Designing a nanobody against a putative bacteriocin transport accessory protein

The starting design is a 116-residue nanobody that meets its target, a putative bacteriocin transport accessory protein from Ignavigranum ruoffiae, mainly through its three CDR loops. All structures and binding effects described here are inferred by computation, not observed in experiments.

Target sequence, possibly a single domain: MKKSNKIILLLIALSMLVISNQSQYHLIDDVYASSSAEDIDKIVEIDDKLKFKDMDKNEKEKLYKEYDKITSSSKDKRIATDYSQVKEIESENDYNQLIEKSKKEPVIIYLGFNECPFCKSFIPKLNHLANEYDVELNYYNTNKRIDDSNYLDVIKFFDIETVPHAFVIKDEKIITKLNEESTMNDMETFLVDFNKLDK

Starting nanobody: EVKLVESGGGLVQPGGSLRLSCAASGSGFFPFTMGWYRQTPGKQRDLVADINTAGKTNYGDSVKGRFTISRDNTKNTVYLQMNSLKPEDTAVYYCYGKNLKGDDYWGQGTQVTVSS

In silico complex, binder last:
């Protein structure tokens, strides 16, 4: 589905984007600085001051296309140490309480693990947008939860083959989902629609 | 387009060592469990060793203490260190993967021959 993605050279696009929007400079700098083979798998870092929801639609769509090209990392480092919207599920009981809570208000569950290359490109994007929309992401770490007695039931409920995934849950049911193929626009729609689910 | 690619097989003397590698590739392909089965002519494939993304391992009885499986999740690659090799370890070694739902994936195999 995703090919192993060498970093896309954006030299021409970098020139044009500098003229149109200075808020793109951190991504552009990282991609530009990463043109060597050793830098090709550079992990997404989004400027925390960048506000996509305030941006012109055409400019946002151009920038989203550039972020959508970055779907994996083969490097053994994490690009984000602050996941402001991510709250880790720390036990089987915490998971069960979250599912029960979904009867009163919708919740989002993100499934992944810290060393997952696809998760490393997925979650910084989703977290950045979640911060803009003031949405909490509840993190089910499939490596840390493996010994929970409900682990296989959780995998079966979400019907997943691999990670990352994110799900909106309401009334103990899946409403919508994201996976590693999801675009920035898909992530934005996912969060906007979540906020429209009252309670 | 998903695949498992083995390397590191070959001919080795009894008591010798080999290290097998298997990389998983393909968009979205990140098997929860990876490992190795081996097969001699006329027999079914037998588990050699496997390891999941949390580092939990299983070994076949005949290789415990001699073989060590390890995994690098960031490289999506599994390794089998084979020490104290015996002629009965001679087989085709198949890389193996299983996703979270339990679907199986197999490599093409690599020959290991233990002979003086």
């Amino acid at each position: 589905m995703k090919k192993s993605n060498k970093i896309i050279l954006l030299l021409i696009a970098l020139s044009m984007l500098v003229i149109s929007n200075q808020s793109q400079y951190h991504l552009i700098d990282d991609v530009y600085a990463s043109s060597s083979a050793e830098d090709i798998d550079k992990i997404v870092e989004i400027d925390d001051k960048l506000k996509f929801k305030d941006m012109d639609k055409n400019e946002k769509e151009k920038l989203y296309k550039e972020y959508d090209k970055i779907t994996s990392s083969s490097k053994d480092k994490r690009i984000a140490t602050d996941y402001s919207q991510v709250k880790e599920i720390e036990s089987e009981n915490d998971y069960n309480q979250l599912i029960e809570k979904s009867k009163k208000e919708p919740v989002i569950i993100y499934l992944g693990f810290n060393e997952c290359p696809f998760c490393k490109s997925f979650i910084p994007k989703l977290n950045h947008l979640a911060n803009e929309y003031d949405v909490e992401l509840n993190y089910y770490n499939t490596n840390k939860r493996i010994d929970d007695s409900n682990y296989l039931d959780v995998i079966k409920f979400f019907d997943i083959e691999t990670v990352p995934h994110a799900f909106v849950i309401k009334d103990e049911k899946i409403i919508t989902k994201l996976n590693e193929e999801s675009t920035m626009n898909d992530m934005e729609t996912f969060l906007v629609d979540f906020n429209k689910l009252d309670k | 387009e998903v695949k498992l690619v083995e390397s590191g097989g070959g001919l080795v003397q009894p008591g010798g060592s080999l290290r097998l590698s298997c990389a998983a590739s393909g968009s979205g392909f990140f098997p929860f469990t990876m490992g190795w089965y081996r097969q001699t002519p006329g027999k079914q494939r037998d588990l050699v060793a496997d390891i999941n993304t949390a580092g939990k391992t299983n070994y076949g009885d005949s290789v415990k203490g001699r073989f060590t499986i390890s995994r690098d999740n960031t490289k999506n690659t599994v390794y089998l260190q084979m020490n104290s090799l015996k002629p009965e370890d001679t087989a085709v070694y198949y890389c193996y993967g299983k996703n979270l739902k339990g679907d199986d994936y197999w490599g093409q195999g690599t020959q290991v021959t233990v002979s003086s």

Numbering runs sequentially along each chain, without an antibody numbering scheme. In CDR1, F30 rests against the target's F113, P117 and F118, and F32 against its I146. In CDR2, T53 hydrogen-bonds to the target's N143 and K56 forms a salt bridge with its D147. CDR3 follows an acidic target loop, D159 to T162. This design is the first lead, and each variant is made from, and compared with, the current lead.

The first variant, L100K/K101N in CDR3, ranks far lower. L100 lies against the target's I155, I160, E161 and T162 and makes a backbone hydrogen bond with E161, while K101 pairs with the target's D159. The variant cannot be placed reliably. Putting a charge against two isoleucines is a plausible cause, though the salt bridge is given up too.

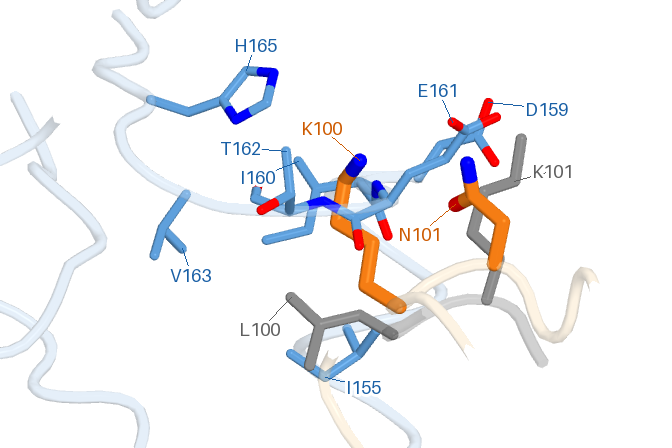
L100K/K101N is laid onto the lead's pose beside target residues I155 and D159 to T162, with old side chains gray, new ones orange and the target blue. Throughout, dashed lines are the polar contacts of just the one model drawn; the description keeps to bonds found in a majority of the models.

With S27W/F32M in CDR1, predicted affinity decreases sharply. S27 has no lasting contact, whereas F32 covers the target's I146. No dependable binding mode emerges, so either the added bulk of tryptophan or the exchange of a rigid ring for flexible methionine could be responsible.

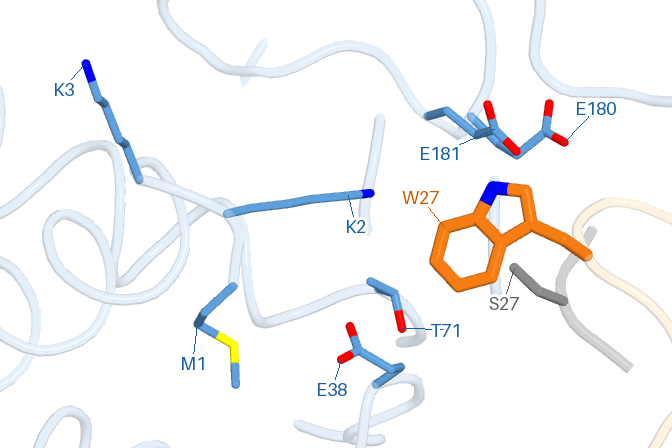
S27W is shown with target residues including T71, E180 and E181.

G28D/F32S is strongly disfavored by the calculation. G28 only grazes the target's F118, T162 and E180, and the variant's placement is uncertain. Aspartate may be repelled by E180, and small, polar serine is an unlikely substitute for a ring against I146.

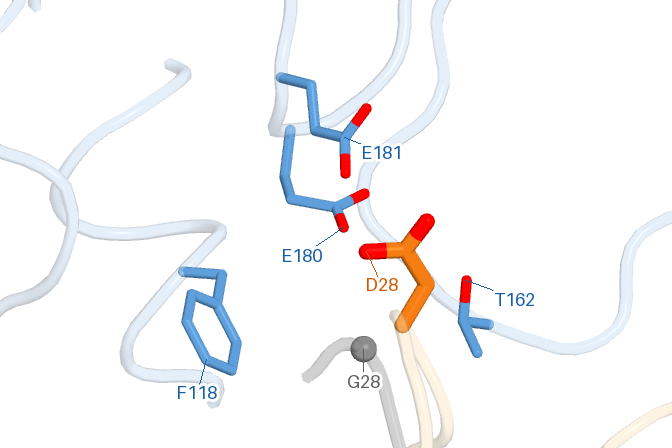
G28D is shown with target residues F118, T162, E180 and E181.

F30I/K101L ranks higher and becomes the current lead. I30 keeps the backbone hydrogen bond to the target's T162 and the contacts with F113 and P117, trading F118 for C116. L101 still lies along the target's D159, I160 and E161, without the salt bridge. That ion pair is evidently dispensable here, and both aliphatic side chains may fit their surfaces better, but this variant cannot divide the credit.

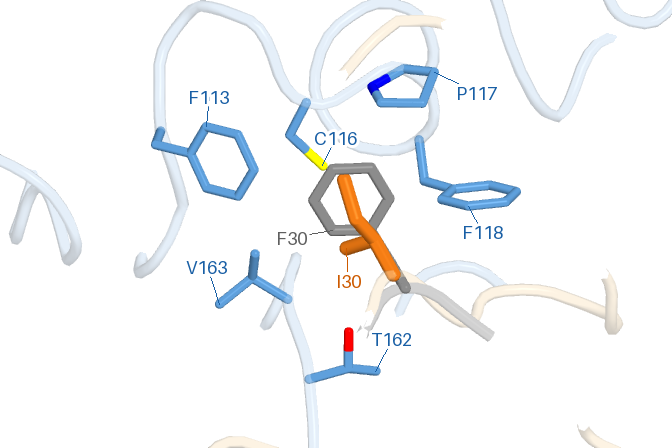
F30I is shown with target residues F113, C116, P117, F118 and T162.

Predicted affinity decreases steeply for L101F/Y105W, which enlarges two CDR3 residues. L101 follows the target's D159 to E161, and Y105 just reaches E161. The model finds no convincing arrangement for the variant, perhaps because one or both larger rings crowd the loop.

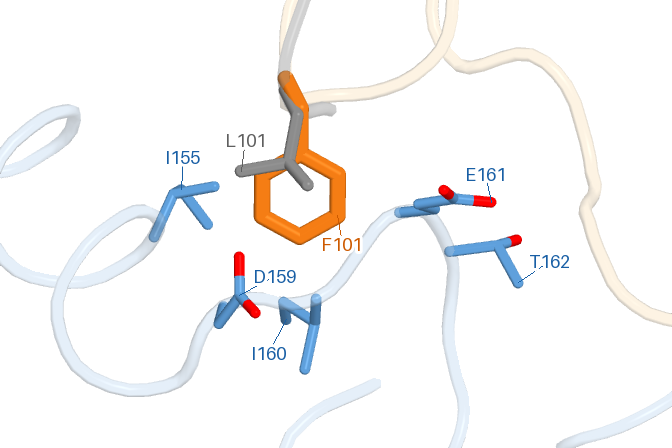
L101F is laid onto the lead's pose beside target residues I155 and D159 to T162.

The single mutation G28R is favored by the calculation and is carried forward. Where glycine made only glancing contacts, arginine extends across the target's T71, F118, E180 and E181 and hydrogen-bonds to the backbone of E180. Its long chain adds contact surface, and its positive tip probably suits the neighboring glutamates.

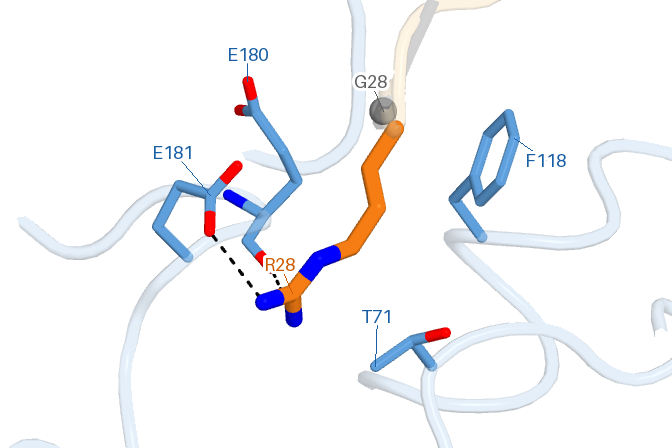
G28R is shown with target residues T71, F118, E180 and E181.

F29I/K56R increases predicted affinity, giving a new lead. In CDR1, F29 touched the target's E161 and T162, whereas I29 touches only T162. In CDR2, K56 no longer held its starting salt bridge, and R56 restores the link to the target's D147. Arginine's broad charged group pairs well with a carboxylate and may explain the gain, although the two mutations are not separated.

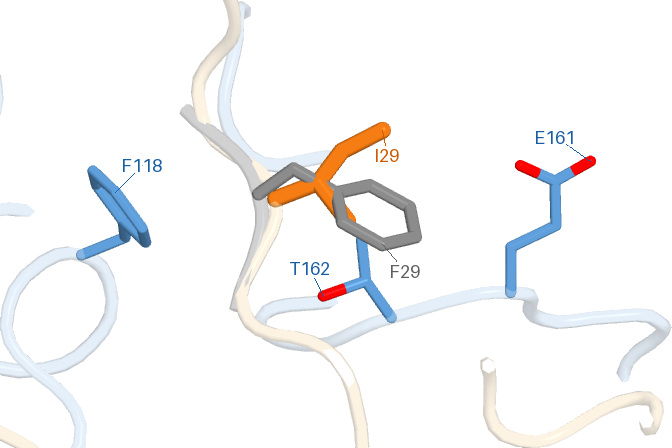
F29I is shown with target residues F118, E161 and T162.

R28L/L100S ranks far below this lead. Leucine cannot reproduce the side-chain hydrogen bonding or charge of R28 near the target's E180, and serine offers little of the nonpolar surface that L100 presents to I155 and I160. Either loss might explain why no reliable complex is obtained.

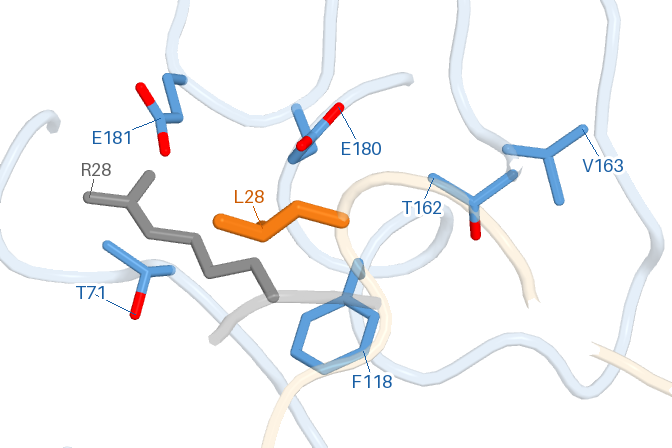
R28L is laid onto the lead's pose beside target residues T71, F118, E180 and E181.

L101F alone is heavily disfavored. In the current lead, L101 reaches the target's I155 as well as D159, I160 and E161. With phenylalanine, the nanobody has no well-defined position. This mutation is enough to account for the L101F/Y105W result, and suggests that shape matters here in addition to hydrophobicity.

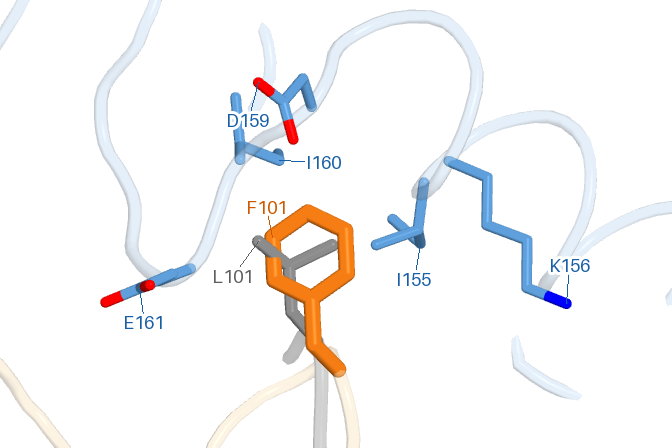
L101F is shown with target residues I155, K156 and D159 to E161.

For R56S/L101G, predicted affinity decreases. S56 loses the salt bridge to the target's D147, and G101 merely brushes I160 and E161. Both losses are likely costs, yet the drop is smaller than with L101F, suggesting that position 101 tolerates a gap better than a ring.

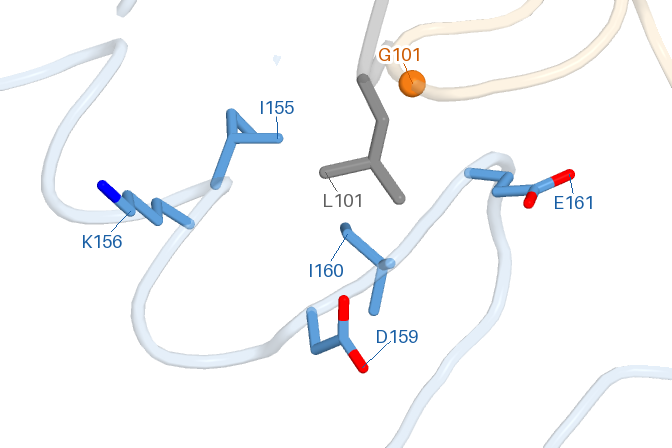
L101G is shown with target residues I155, K156 and D159 to E161.

The calculation strongly disfavors R28F/N99Q. Phenylalanine supplies bulk at position 28 but no charge or hydrogen-bond donor for the target's E180, while glutamine lengthens a CDR3 side chain already touching the target's E161. The resulting placement is too uncertain to show which matters more.

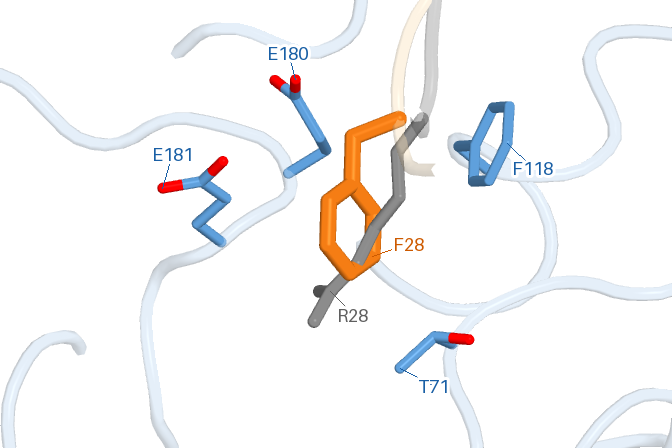
R28F is shown with target residues T71, F118, E180 and E181.

F32G ranks much lower. Removing the ring eliminates the contact with the target's I146, and the nanobody settles in a different position. F32 therefore appears to help set the binding orientation, consistent with the earlier variants carrying methionine or serine there.

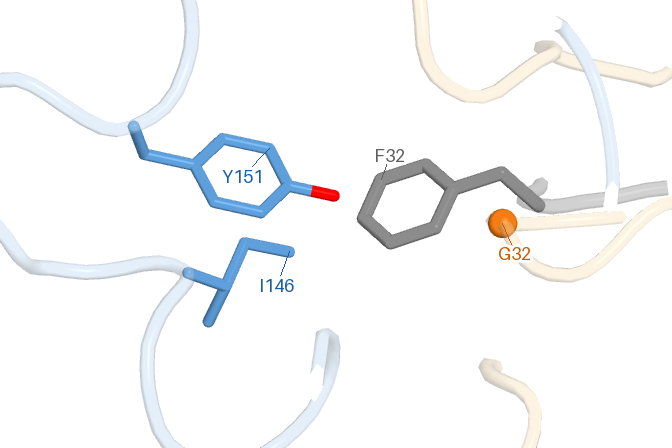
F32G is shown with target residues I146 and Y151.

R28G/I30F, which restores two starting residues, greatly decreases predicted affinity. G28 gives up the hydrogen bond to the target's E180 and keeps only faint contacts. I30 in the current lead touches the target's F113 and F118 and hydrogen-bonds to T162 through its backbone, whereas F30 touches F113 and P117 and lacks that bond.

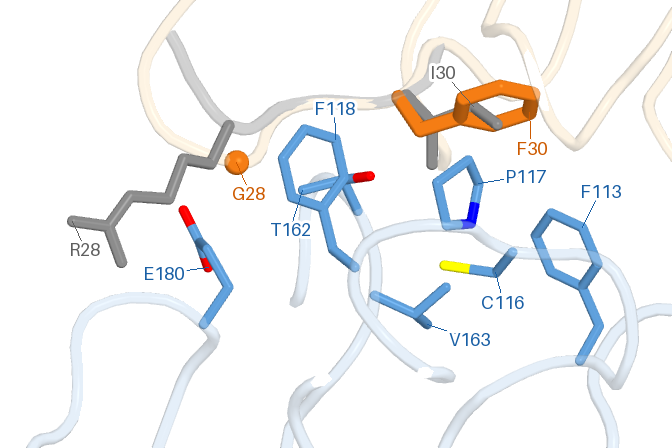
R28G/I30F is shown with target residues F113, P117, F118, T162 and E180.

R28G by itself ranks lower. Again the broad contact with the target's T71, F118, E180 and E181 is largely lost, supporting the value of arginine. The decline is milder than for R28G/I30F, which implies that isoleucine is preferred at position 30, at least alongside G28.

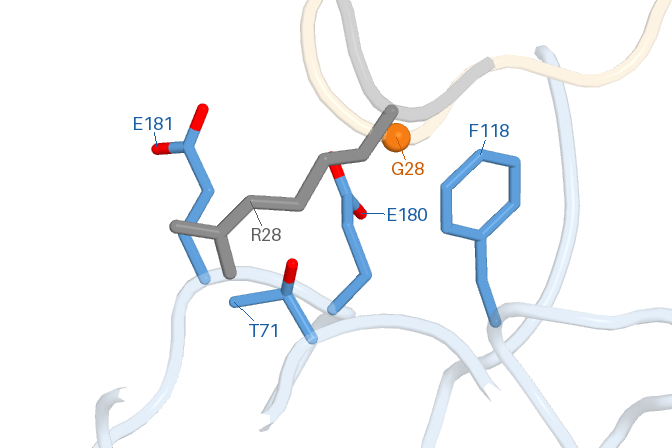
R28G is shown with target residues T71, F118, E180 and E181.

A large decrease in predicted affinity follows I30F/A54G. This time F30 keeps the bond to the target's T162 and touches F113, P117 and F118, so its own contacts do not explain the result. In CDR2, G54 retains little of alanine's contact with the target's N143, and the nanobody's framework residue N73 leaves F113. Either mutation may disturb the fit around F113.

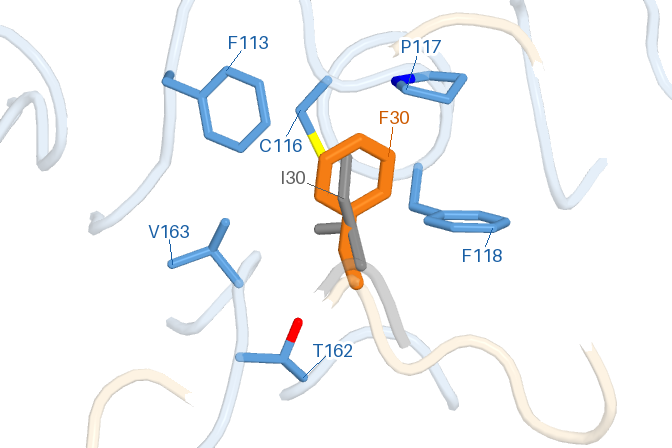
I30F is shown with target residues F113, C116, P117, F118 and T162.

F32W/N52D is strongly disfavored. W32 leaves the target's I146 and hydrogen-bonds to the backbone of E161, while D52 in CDR2 loses asparagine's slight contact with I146. As the nanobody moves, R28 gains a salt bridge with the target's E180 but loses its bond to that residue's backbone and its contact with T71. P31 also replaces I29 against the target's T162. The new interactions apparently do not compensate for the displaced ones.

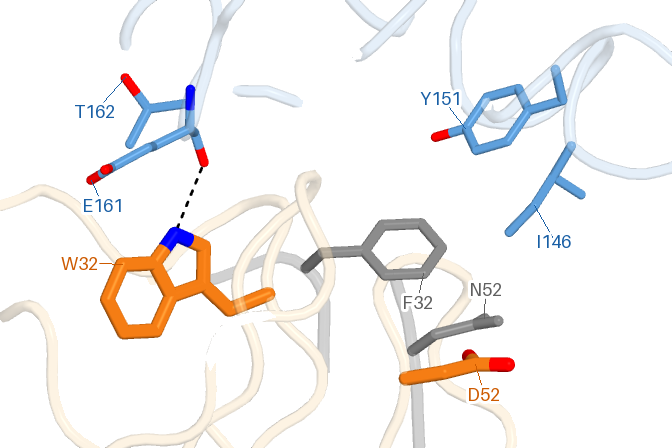
F32W/N52D is shown with target residues I146, Y151, E161 and T162.

T53M/A54L ranks far lower. T53 touches the target's F113 and hydrogen-bonds to N143 through both backbone and side chain, with A54 also against N143. The variant yields no trustworthy complex. Methionine lacks threonine's hydroxyl, and the two larger side chains may overfill this close approach.

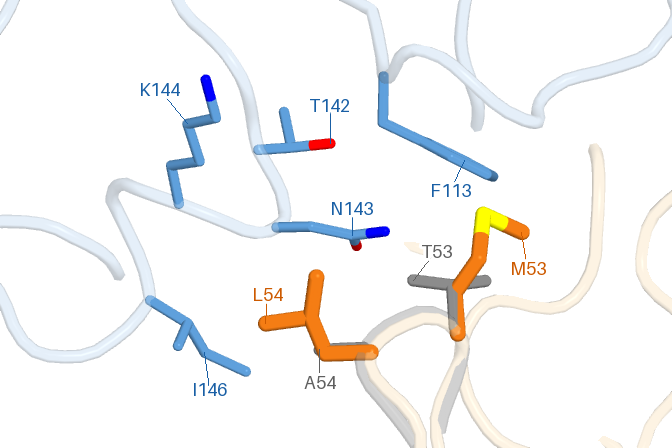
T53M/A54L is laid onto the lead's pose beside target residues F113, N143 and I146.

With L101F/Y105R, predicted affinity decreases markedly. Arginine could in principle pair with the target's E161, which Y105 only skims, but the model cannot place the variant with confidence. Because L101F does this on its own, the result says little about R105.

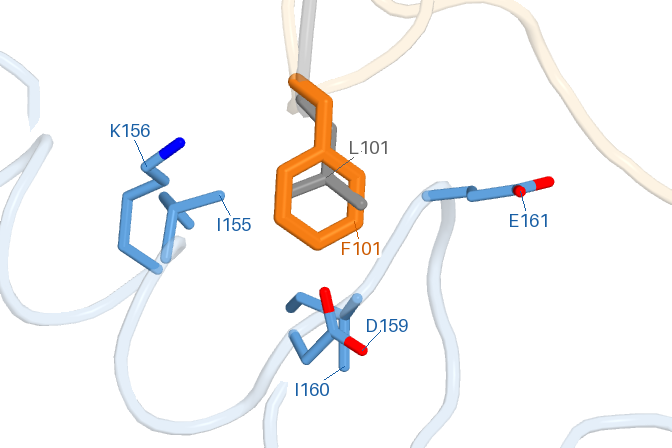
L101F is laid onto the lead's pose beside target residues I155, K156 and D159 to E161.

The best design overall is G28R/F29I/F30I/K56R/K101L. It ranks far higher than the starting nanobody, and its interface is predicted with confidence.

Final nanobody: EVKLVESGGGLVQPGGSLRLSCAASGSRIIPFTMGWYRQTPGKQRDLVADINTAGRTNYGDSVKGRFTISRDNTKNTVYLQMNSLKPEDTAVYYCYGKNLLGDDYWGQGTQVTVSS

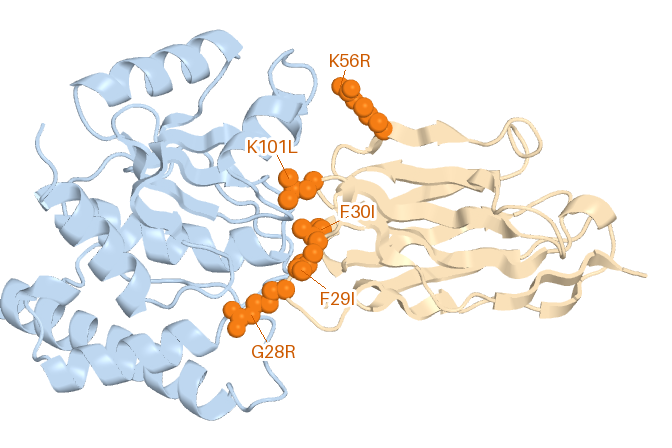
The final complex shows the target in pale blue and the nanobody in pale orange, with side chains changed from the start as orange spheres.

For this target, the predictions favor a nonpolar center with positive charges near the flanking acidic residues. In CDR1, they favor arginine at position 28 reaching the target's E180, isoleucine at 30 against F113 and F118, and phenylalanine at 32 over I146. In CDR2, they favor small residues at 53 and 54, with threonine hydrogen-bonding to the target's N143, and arginine at 56 facing D147. In CDR3, they favor leucines at 100 and 101 against the target's I155 and I160, despite the acidic residues nearby. Support is most direct for R28, F32 and the avoidance of phenylalanine at 101; the other preferences, including I29, rest on paired mutations. The calculation also disfavors variants with polar residues at 100 or bulky ones at 53 and 54, and every tested variant that replaces F32 or removes R28.